# Reading a nanobody interface on a WYL domain-containing protein

The surface covered by this nanobody lay mostly on the β-strands of a WYL domain-containing protein from Companilactobacillus, and extended onto nearby loops and a helix. It mixed lysines and a glutamate with tyrosine rings and nonpolar side chains.

Target sequence: MQKIQNDYEKNYHDIKFECTLTKLGVELFYKNNYPNMYLKKVNKVYYLYGGYNQEEFDYMVQYLITLGNNVKINYPQELKDAYLAELKRIIAQY

Starting nanobody: QVQLVESGGGLVQAGGSLRLSCAASGITIRRLTMAWYRQDPGKQRALVARIYDNGFPLYDDSVKGRFTISRDNAKNTVHLQMNSLKPEDTAVYYCNADDDDVDEDYWGQGTQVTVSS

Predicted starting complex, target first:
Amino acid sequence: MQKIQNDYEKNYHDIKFECTLTKLGVELFYKNNYPNMYLKKVNKVYYLYGGYNQEEFDYMVQYLITLGNNVKINYPQELKDAYLAELKRIIAQY
Amino acid sequence: QVQLVESGGGLVQAGGSLRLSCAASGITIRRLTMAWYRQDPGKQRALVARIYDNGFPLYDDSVKGRFTISRDNAKNTVHLQMNSLKPEDTAVYYCNADDDDVDEDYWGQGTQVTVSS
Repeated sequence: MQKIQNDYEKNYHDIKFECTLTKLGVELFYKNNYPNMYLKKVNKVYYLYGGYNQEEFDYMVQYLITLGNNVKINYPQELKDAYLAELKRIIAQY
Repeated sequence: QVQLVESGGGLVQAGGSLRLSCAASGITIRRLTMAWYRQDPGKQRALVARIYDNGFPLYDDSVKGRFTISRDNAKNTVHLQMNSLKPEDTAVYYCNADDDDVDEDYWGQGTQVTVSS
């Protein structure tokens, strides 16, 4: 765990993402944040942005699911597609 | 008075390169989020690339790998290196600066980029 976290912080966040958050989404992020993610307000809109690597991809999708309807994925398309596919799988349980 | 002035646009053949520059005056860009937008006739401006105040760049999927945004806080400038240009990249390109501290947004006058086949 510590070694993976140290490598994570040093070298391995080359896939860039950006999401729009609701105000509640910002509060949820502060309660349970994820490494290499940053918040900035741009043109009165809250953006969550940062980097991840391919090994983190599934964890990244699951984290964004925890934000519920308080997140909109802007980039990259691959992340958006995976997030939507996970929502479809969740819906299929009912 | 805050002013953003774009330069570097022009006519180029497909496959070519251009480097857009945006010079800011009346404001220091160090703490600002800077961006390049494009506008096609009859459409709203669309994000091409953004660079956050911490230097983190973000690209629209259509330009990723071909365009590079950069900032030079010492010279108070932002650049967009545009490589492997396609006719679809033809548009007016605008520099944008956002000051979160005062909820202000600034725009340049735009520079035309035309890519011929």

Numbering runs sequentially along each chain and follows no antibody scheme. All structures and effects on binding described here were computed, not measured. Each mutant was made from the running best, initially the starting nanobody, and compared with it.

## 1. R50Y, L58V and D100N

In the binder's CDR2, R50 formed a salt bridge with target E18, and L58 lay against target K16, F17, E18 and Y75. D100, in CDR3, touched target K41. The prediction for R50Y, L58V and D100N versus the running best was much weaker binding.

The mutant had no reliable docking position. Losing the salt bridge was a plausible cause, but the three substitutions could not be separated.

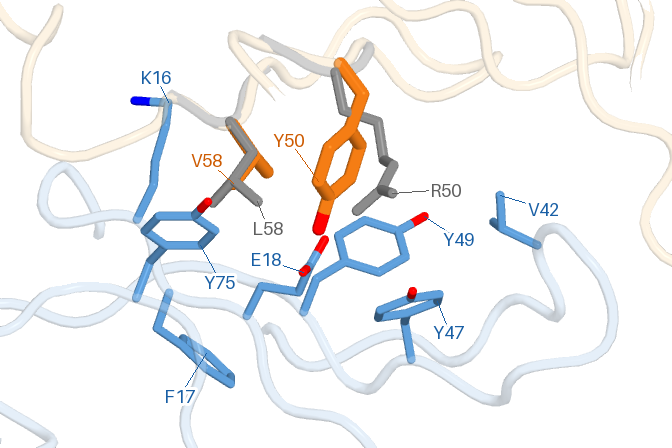
R50Y and L58V are overlaid on the earlier pose near target K16, F17, E18 and Y75, with old side chains gray, new ones orange and target residues blue. Only one of the repeated predictions is pictured each time, with dashes for its possible hydrogen bonds; the description keeps to bonds found in a majority of the models.

## 2. F56Y

Binder F56, in CDR2, rested on target K16, Y49 and G50. Predicted binding, given F56Y, dropped sharply.

No dependable complex emerged. Tyrosine adds only a hydroxyl to the ring, so this spot may have lacked either room for that group or a hydrogen-bond partner.

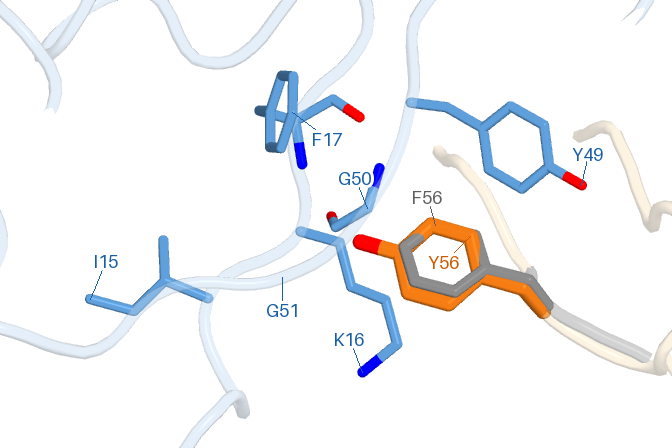
F56Y is overlaid on the earlier pose beside target K16, Y49 and G50.

## 3. L58N and D98Q

Binder L58 covered target K16, F17, E18 and Y75, while D98, in CDR3, touched target V42 and hydrogen-bonded to the backbone of N43. The model suggested that L58N with D98Q left affinity far lower than before.

The binder's placement became uncertain. Asparagine brought a polar amide to a nonpolar contact, and the longer glutamine may have overshot the backbone. Either could have been responsible.

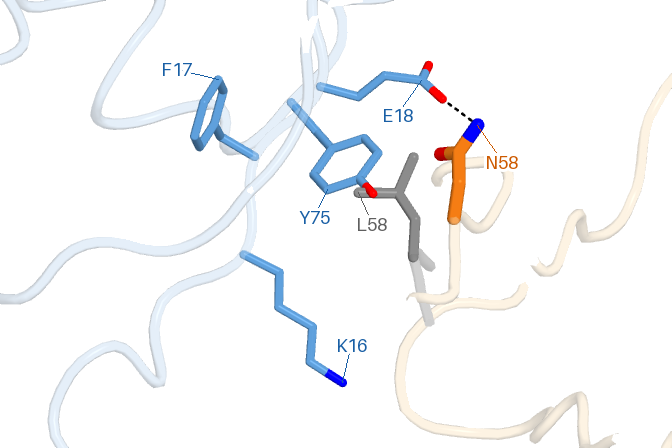
L58N is shown with target K16, F17, E18 and Y75.

## 4. F56N and D98Y

These substitutions replaced the binder ring lying on target K16, Y49 and G50 and the aspartate bonded to the backbone of target N43. Against the running best, the F56N and D98Y mutant lost heavily on predicted affinity.

Its contacts could not be assigned with confidence. Asparagine offers little nonpolar surface, and tyrosine would struggle to reproduce a short aspartate's hydrogen bond, so both were suspects.

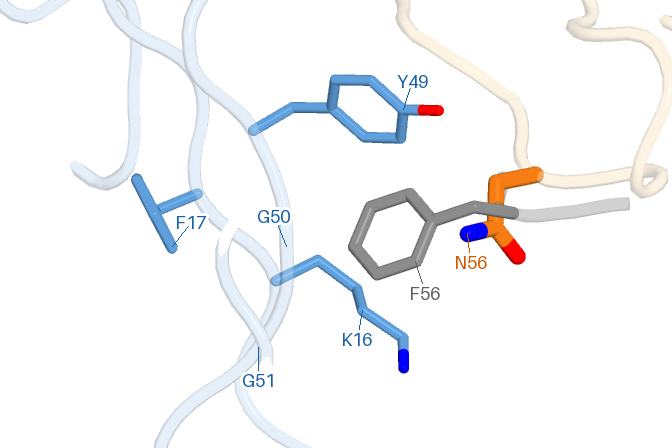
F56N is shown near target K16, Y49 and G50.

## 5. R50H, N54S and F56N

All three sites lay in the binder's CDR2: R50 paired with target E18, N54 hydrogen-bonded to target Y49, and F56 leaned on target K16, Y49 and G50. Relative to the running best, this mutant was predicted to bind much worse.

It found no convincing position. Each replacement was smaller than the original, and histidine is mostly uncharged at neutral pH, so several contacts may have failed together.

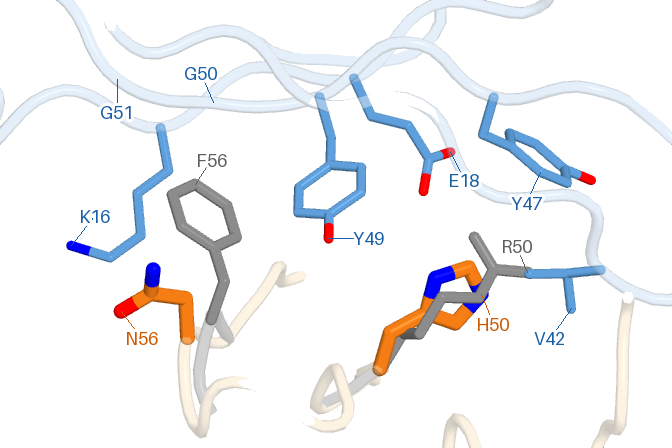
R50H and F56N are overlaid on the earlier pose near target K16, E18, Y49 and G50.

## 6. R50L and D100E

Binder R50 supplied the positive partner for target E18, and binder D100 sat against target K41. All told, the R50L and D100E mutant was expected to bind far more weakly.

Again the pose was unresolved. D100E kept its charge, whereas leucine could not form a salt bridge. That pointed toward R50, although it was never changed alone.

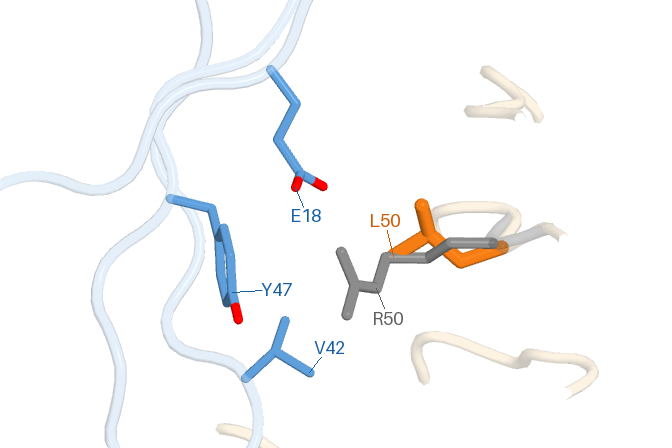
R50L is overlaid on the earlier pose beside target E18, V42 and Y47.

## 7. T33Y

Binder T33, in CDR1, nestled against target V42. For T33Y versus the running best, computed binding was far weaker.

No trustworthy arrangement was found. Threonine is compact, and a tyrosine ring in its place probably crowded the target strand.

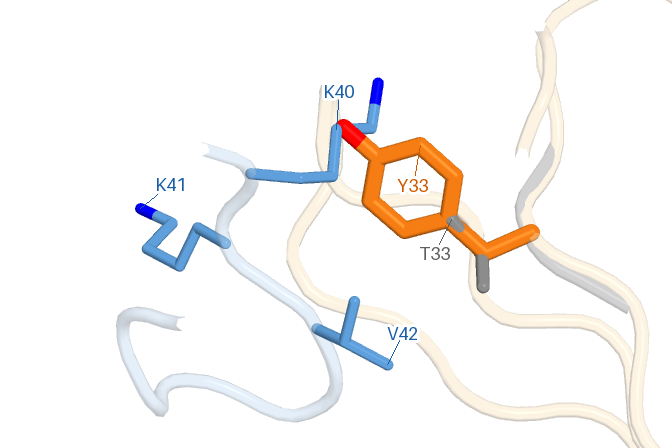
T33Y is overlaid on the earlier pose next to target K40, K41 and V42.

## 8. D103Q

Binder D103, in CDR3, made a salt bridge with target K41 and touched K44. With D103Q, modelled binding fell steeply.

The mutant could not be placed reliably. Glutamine can hydrogen-bond but carries no charge, which suggested that the two lysines favored a short, acidic partner.

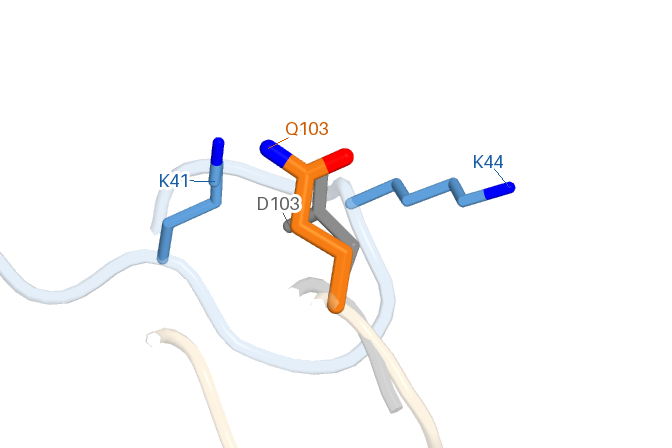
D103Q is overlaid on the earlier pose with target K41 and K44.

## 9. L58I

Binder L58 lay across target K16, F17, E18 and Y75. The model suggested that L58I left affinity higher than before, and this mutant became the running best.

I58 kept F17, E18 and Y75 but no longer packed against K16, while binder R50 gained a contact with target Y47. Isoleucine has leucine's size and nonpolar character but branches nearer the backbone, which may have seated CDR2 better. Valine shares that branching but is smaller, and its earlier test was confounded by other substitutions.

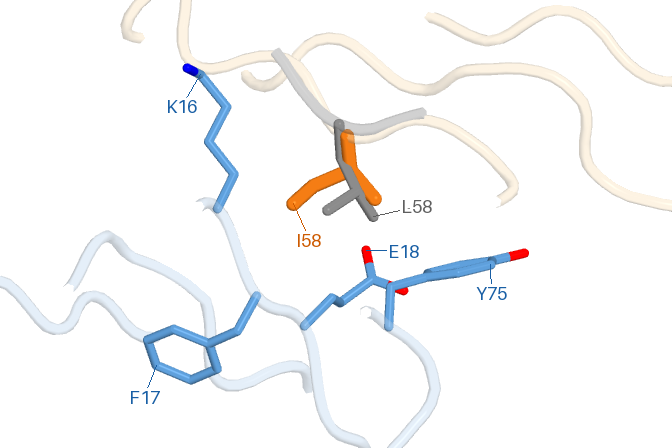
L58I is shown with target K16, F17, E18 and Y75.

## 10. R31D and D105Q

Binder R31, in CDR1, only grazed target K40, and D105, in CDR3, had marginal contact with target N43. Against the running best, the R31D and D105Q mutant won on predicted affinity, and both substitutions were carried forward.

Q105 now rested against N43, perhaps through its longer reach. D31 still only skimmed K40, but exchanging a positive charge for a negative one may have suited the nearby lysines. The credit could not be divided.

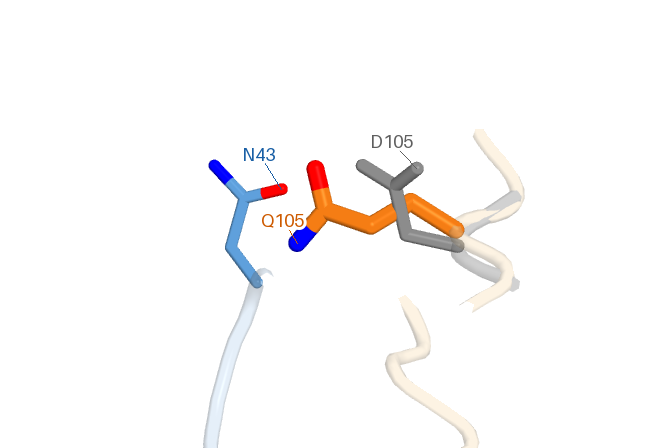
D105Q is shown beside target N43.

## 11. M34L and E104K

Neither binder M34, in CDR1, nor E104, in CDR3, touched the target consistently. Relative to the running best, M34L with E104K was predicted to bind about the same, and the pair was not kept.

The new side chains also stayed clear of the target, which probably explained why even a charge reversal was tolerated.

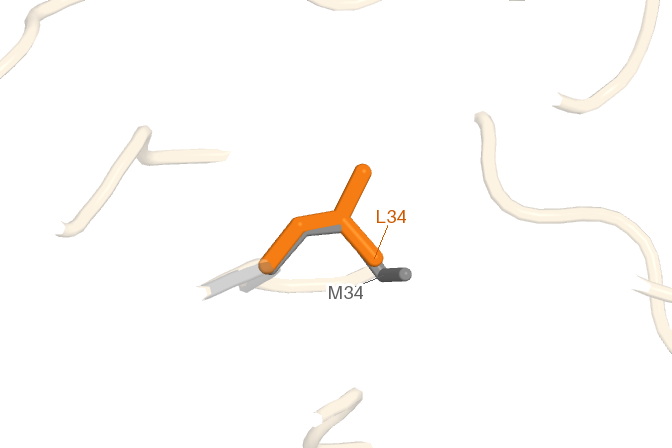
M34L is shown with no target residue close enough to draw.

## 12. D103Q

In the running best, now carrying R31D, L58I and D105Q, binder D103 still paired with target K41 and touched K44. All told, the D103Q mutant was computed to bind far more weakly.

As before, it had no dependable pose. The same result in two backgrounds strengthened the case for aspartate here.

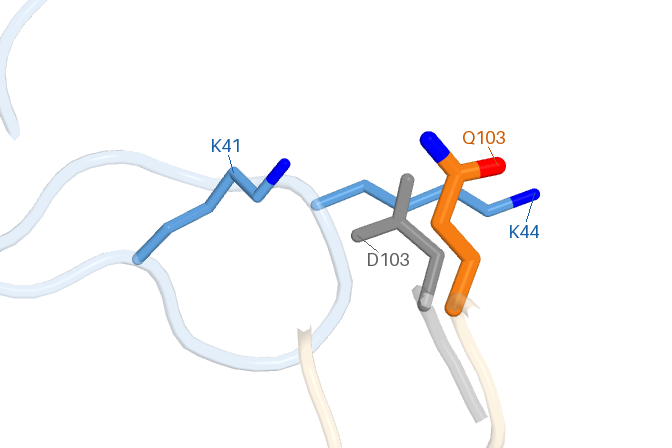
D103Q is overlaid on the earlier pose near target K41 and K44.

## 13. Y52M, D100Y and D103Y

Binder Y52, in CDR2, hydrogen-bonded to target E18 and lay against K40 and Y49. D100 by now touched target K40 and K41, forming a salt bridge with K40, while D103 paired with K41. The forecast for this mutant versus the running best was much weaker binding.

No clear interface remained. Methionine lacked tyrosine's hydroxyl, and two charges facing the lysines were gone. Given the D103Q results, losing D103 might have been enough.

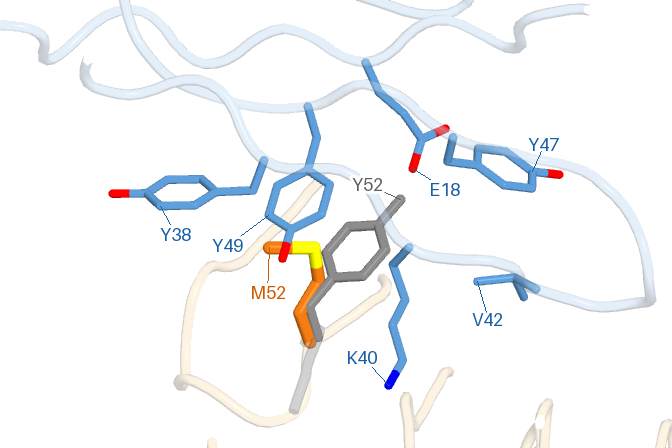
Y52M is overlaid on the earlier pose among target E18, K40 and Y49.

## 14. I58P and D98Y

Binder I58 contacted target F17, E18 and Y75, and D98 met target V42 and the backbone of N43. Expected binding, given I58P and D98Y, dropped a long way.

The complex was poorly defined. Proline removes a backbone NH and restricts the chain, so it may have distorted CDR2. However, D98Y had already appeared in another losing mutant and could also have been the cause.

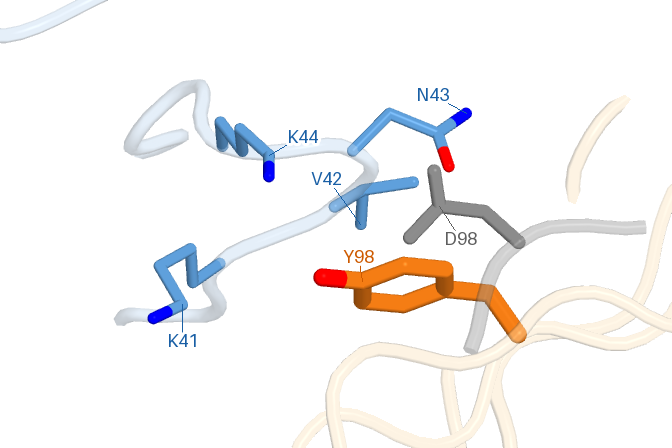
D98Y is shown near target K41, V42, N43 and K44.

## 15. F56I, D101E and E104K

Binder F56 sat on target K16, Y49 and G50, whereas D101 and E104, in CDR3, had no lasting target contacts. The model suggested that F56I, D101E and E104K raised affinity, and all three entered the running best.

I56 kept K16 and Y49 and exchanged G50 for target Y38, while binder R50 lost its contact with target Y47. E101 and K104 remained off the interface. F56I was therefore the likeliest contributor, though it was not isolated. Together with the tyrosine and asparagine mutants, this suggested that position 56 needed nonpolar bulk but not necessarily a ring.

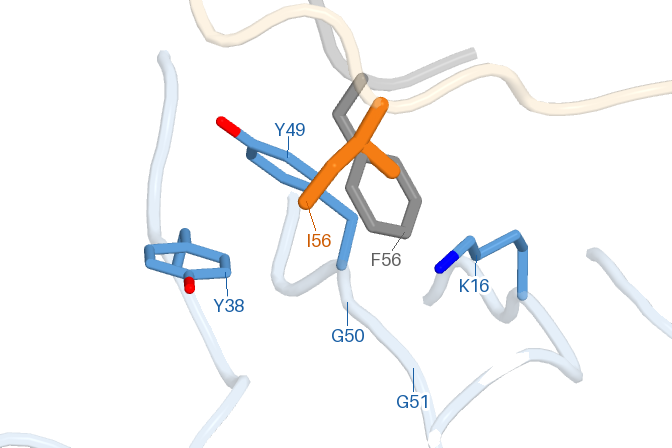
F56I is shown with target K16, Y38, Y49 and G50.

## 16. P57K, Y59W and D100N

In the binder's CDR2, P57 pressed on target K16 and Y59 just brushed target Y75. D100 touched target K40 and K41 and was salt-bridged to K40. Against the running best, this mutant lost by a wide margin on predicted affinity.

This time the contacts could be read. K57 scarcely reached K16, and W59 only skimmed K16 and Y75. N100 lost K40, although it still touched K41 and hydrogen-bonded to its backbone. Binder Q105 gained a hydrogen bond to target N43, but binder N54 and D103 stopped packing against target Y49 and K44, respectively. The new hydrogen bonds apparently did not repay the lost salt bridge and packing, and repulsion between K57 and K16 may have added to the cost.

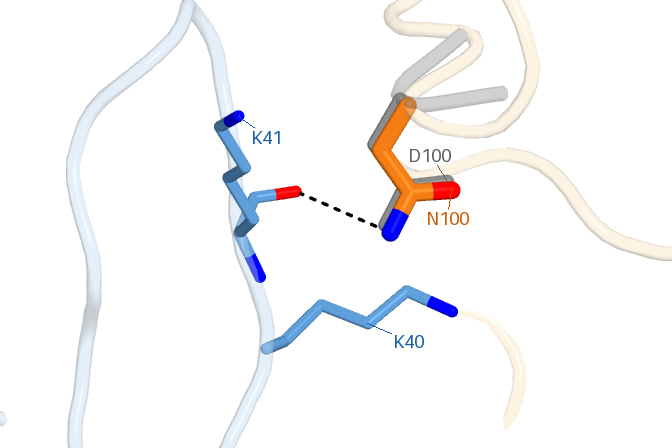
D100N is shown with target K40 and K41.

## 17. Y59F

Binder Y59 made only glancing contact with target Y75. Relative to the running best, Y59F was expected to bind about the same, and it was not adopted.

F59 met Y75 just as lightly, so the hydroxyl seemed to contribute little.

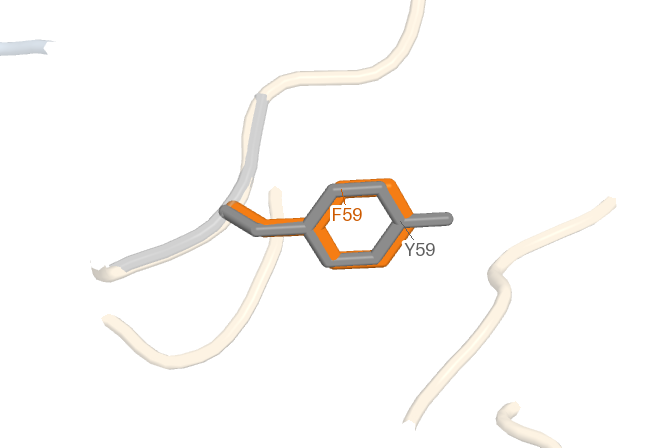
Y59F is shown with no target residue near enough to draw.

## 18. D53H, D98E and D100N

Binder D53, in CDR2, and D100 both formed salt bridges with target K40, while D98 touched target V42 and bonded to the backbone of N43. All told, this mutant was predicted to bind far more weakly.

It had no credible pose. Removing both salt-bridge partners of K40 was a likely reason, though lengthening D98 may also have disturbed its hydrogen bond.

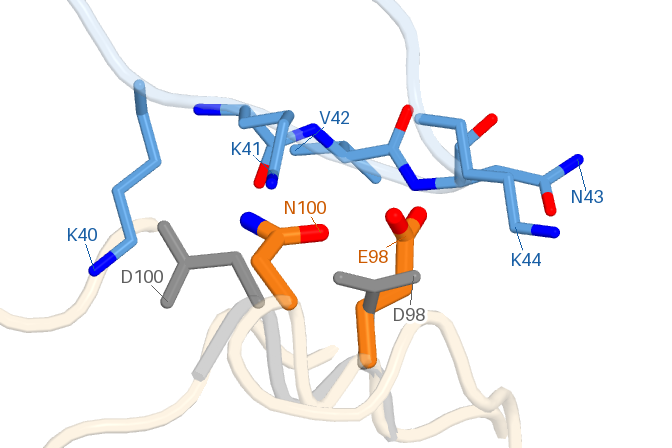
D98E and D100N are overlaid on the earlier pose near target K40, K41, V42 and N43.

## The best design and what the target wants

The best design was mutant 15, carrying R31D, F56I, L58I, D101E, E104K and D105Q. It was predicted to bind far better than the start, with a confidently modelled interface.

Final nanobody: QVQLVESGGGLVQAGGSLRLSCAASGITIRDLTMAWYRQDPGKQRALVARIYDNGIPIYDDSVKGRFTISRDNAKNTVHLQMNSLKPEDTAVYYCNADDDEVDKQYWGQGTQVTVSS

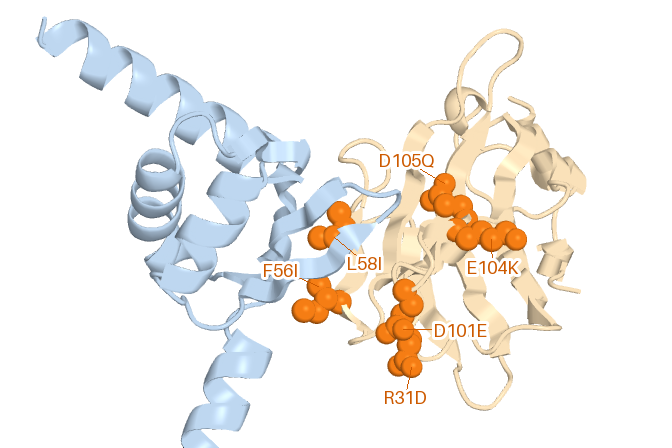
The whole final complex is shown with the target pale blue, the binder pale orange and side chains that differ from the start as orange spheres.

The predictions favored short acidic side chains along the target's lysines: binder D53 and D100 at K40, and D103 at K41 and K44. Of these, only D103 was tested alone. Between those lysines, compact T33 and D98 met target V42, and D98 and Q105 reached N43. Target E18 was matched by the positive charge of binder R50 and a hydrogen bond from Y52.

In CDR2, the predictions favored nonpolar packing, with I56 against target K16, Y38 and Y49, P57 against K16, and I58 against K16, F17, E18 and Y75 in the final model. Binder N54 added a hydrogen bond to target Y49. Framework residues L47 and D60 met target Y75, and D61 bonded to the backbone of Q77, but these three were never varied.

The clearest things to avoid, on these predictions, were tyrosine at binder position 33 or 56 and glutamine at 103. Every mutant that replaced R50, D98 or D100, or put a polar residue or proline at 58, also fared badly, though always alongside other substitutions. Peripheral positions 34, 59, 101 and 104 appeared more forgiving.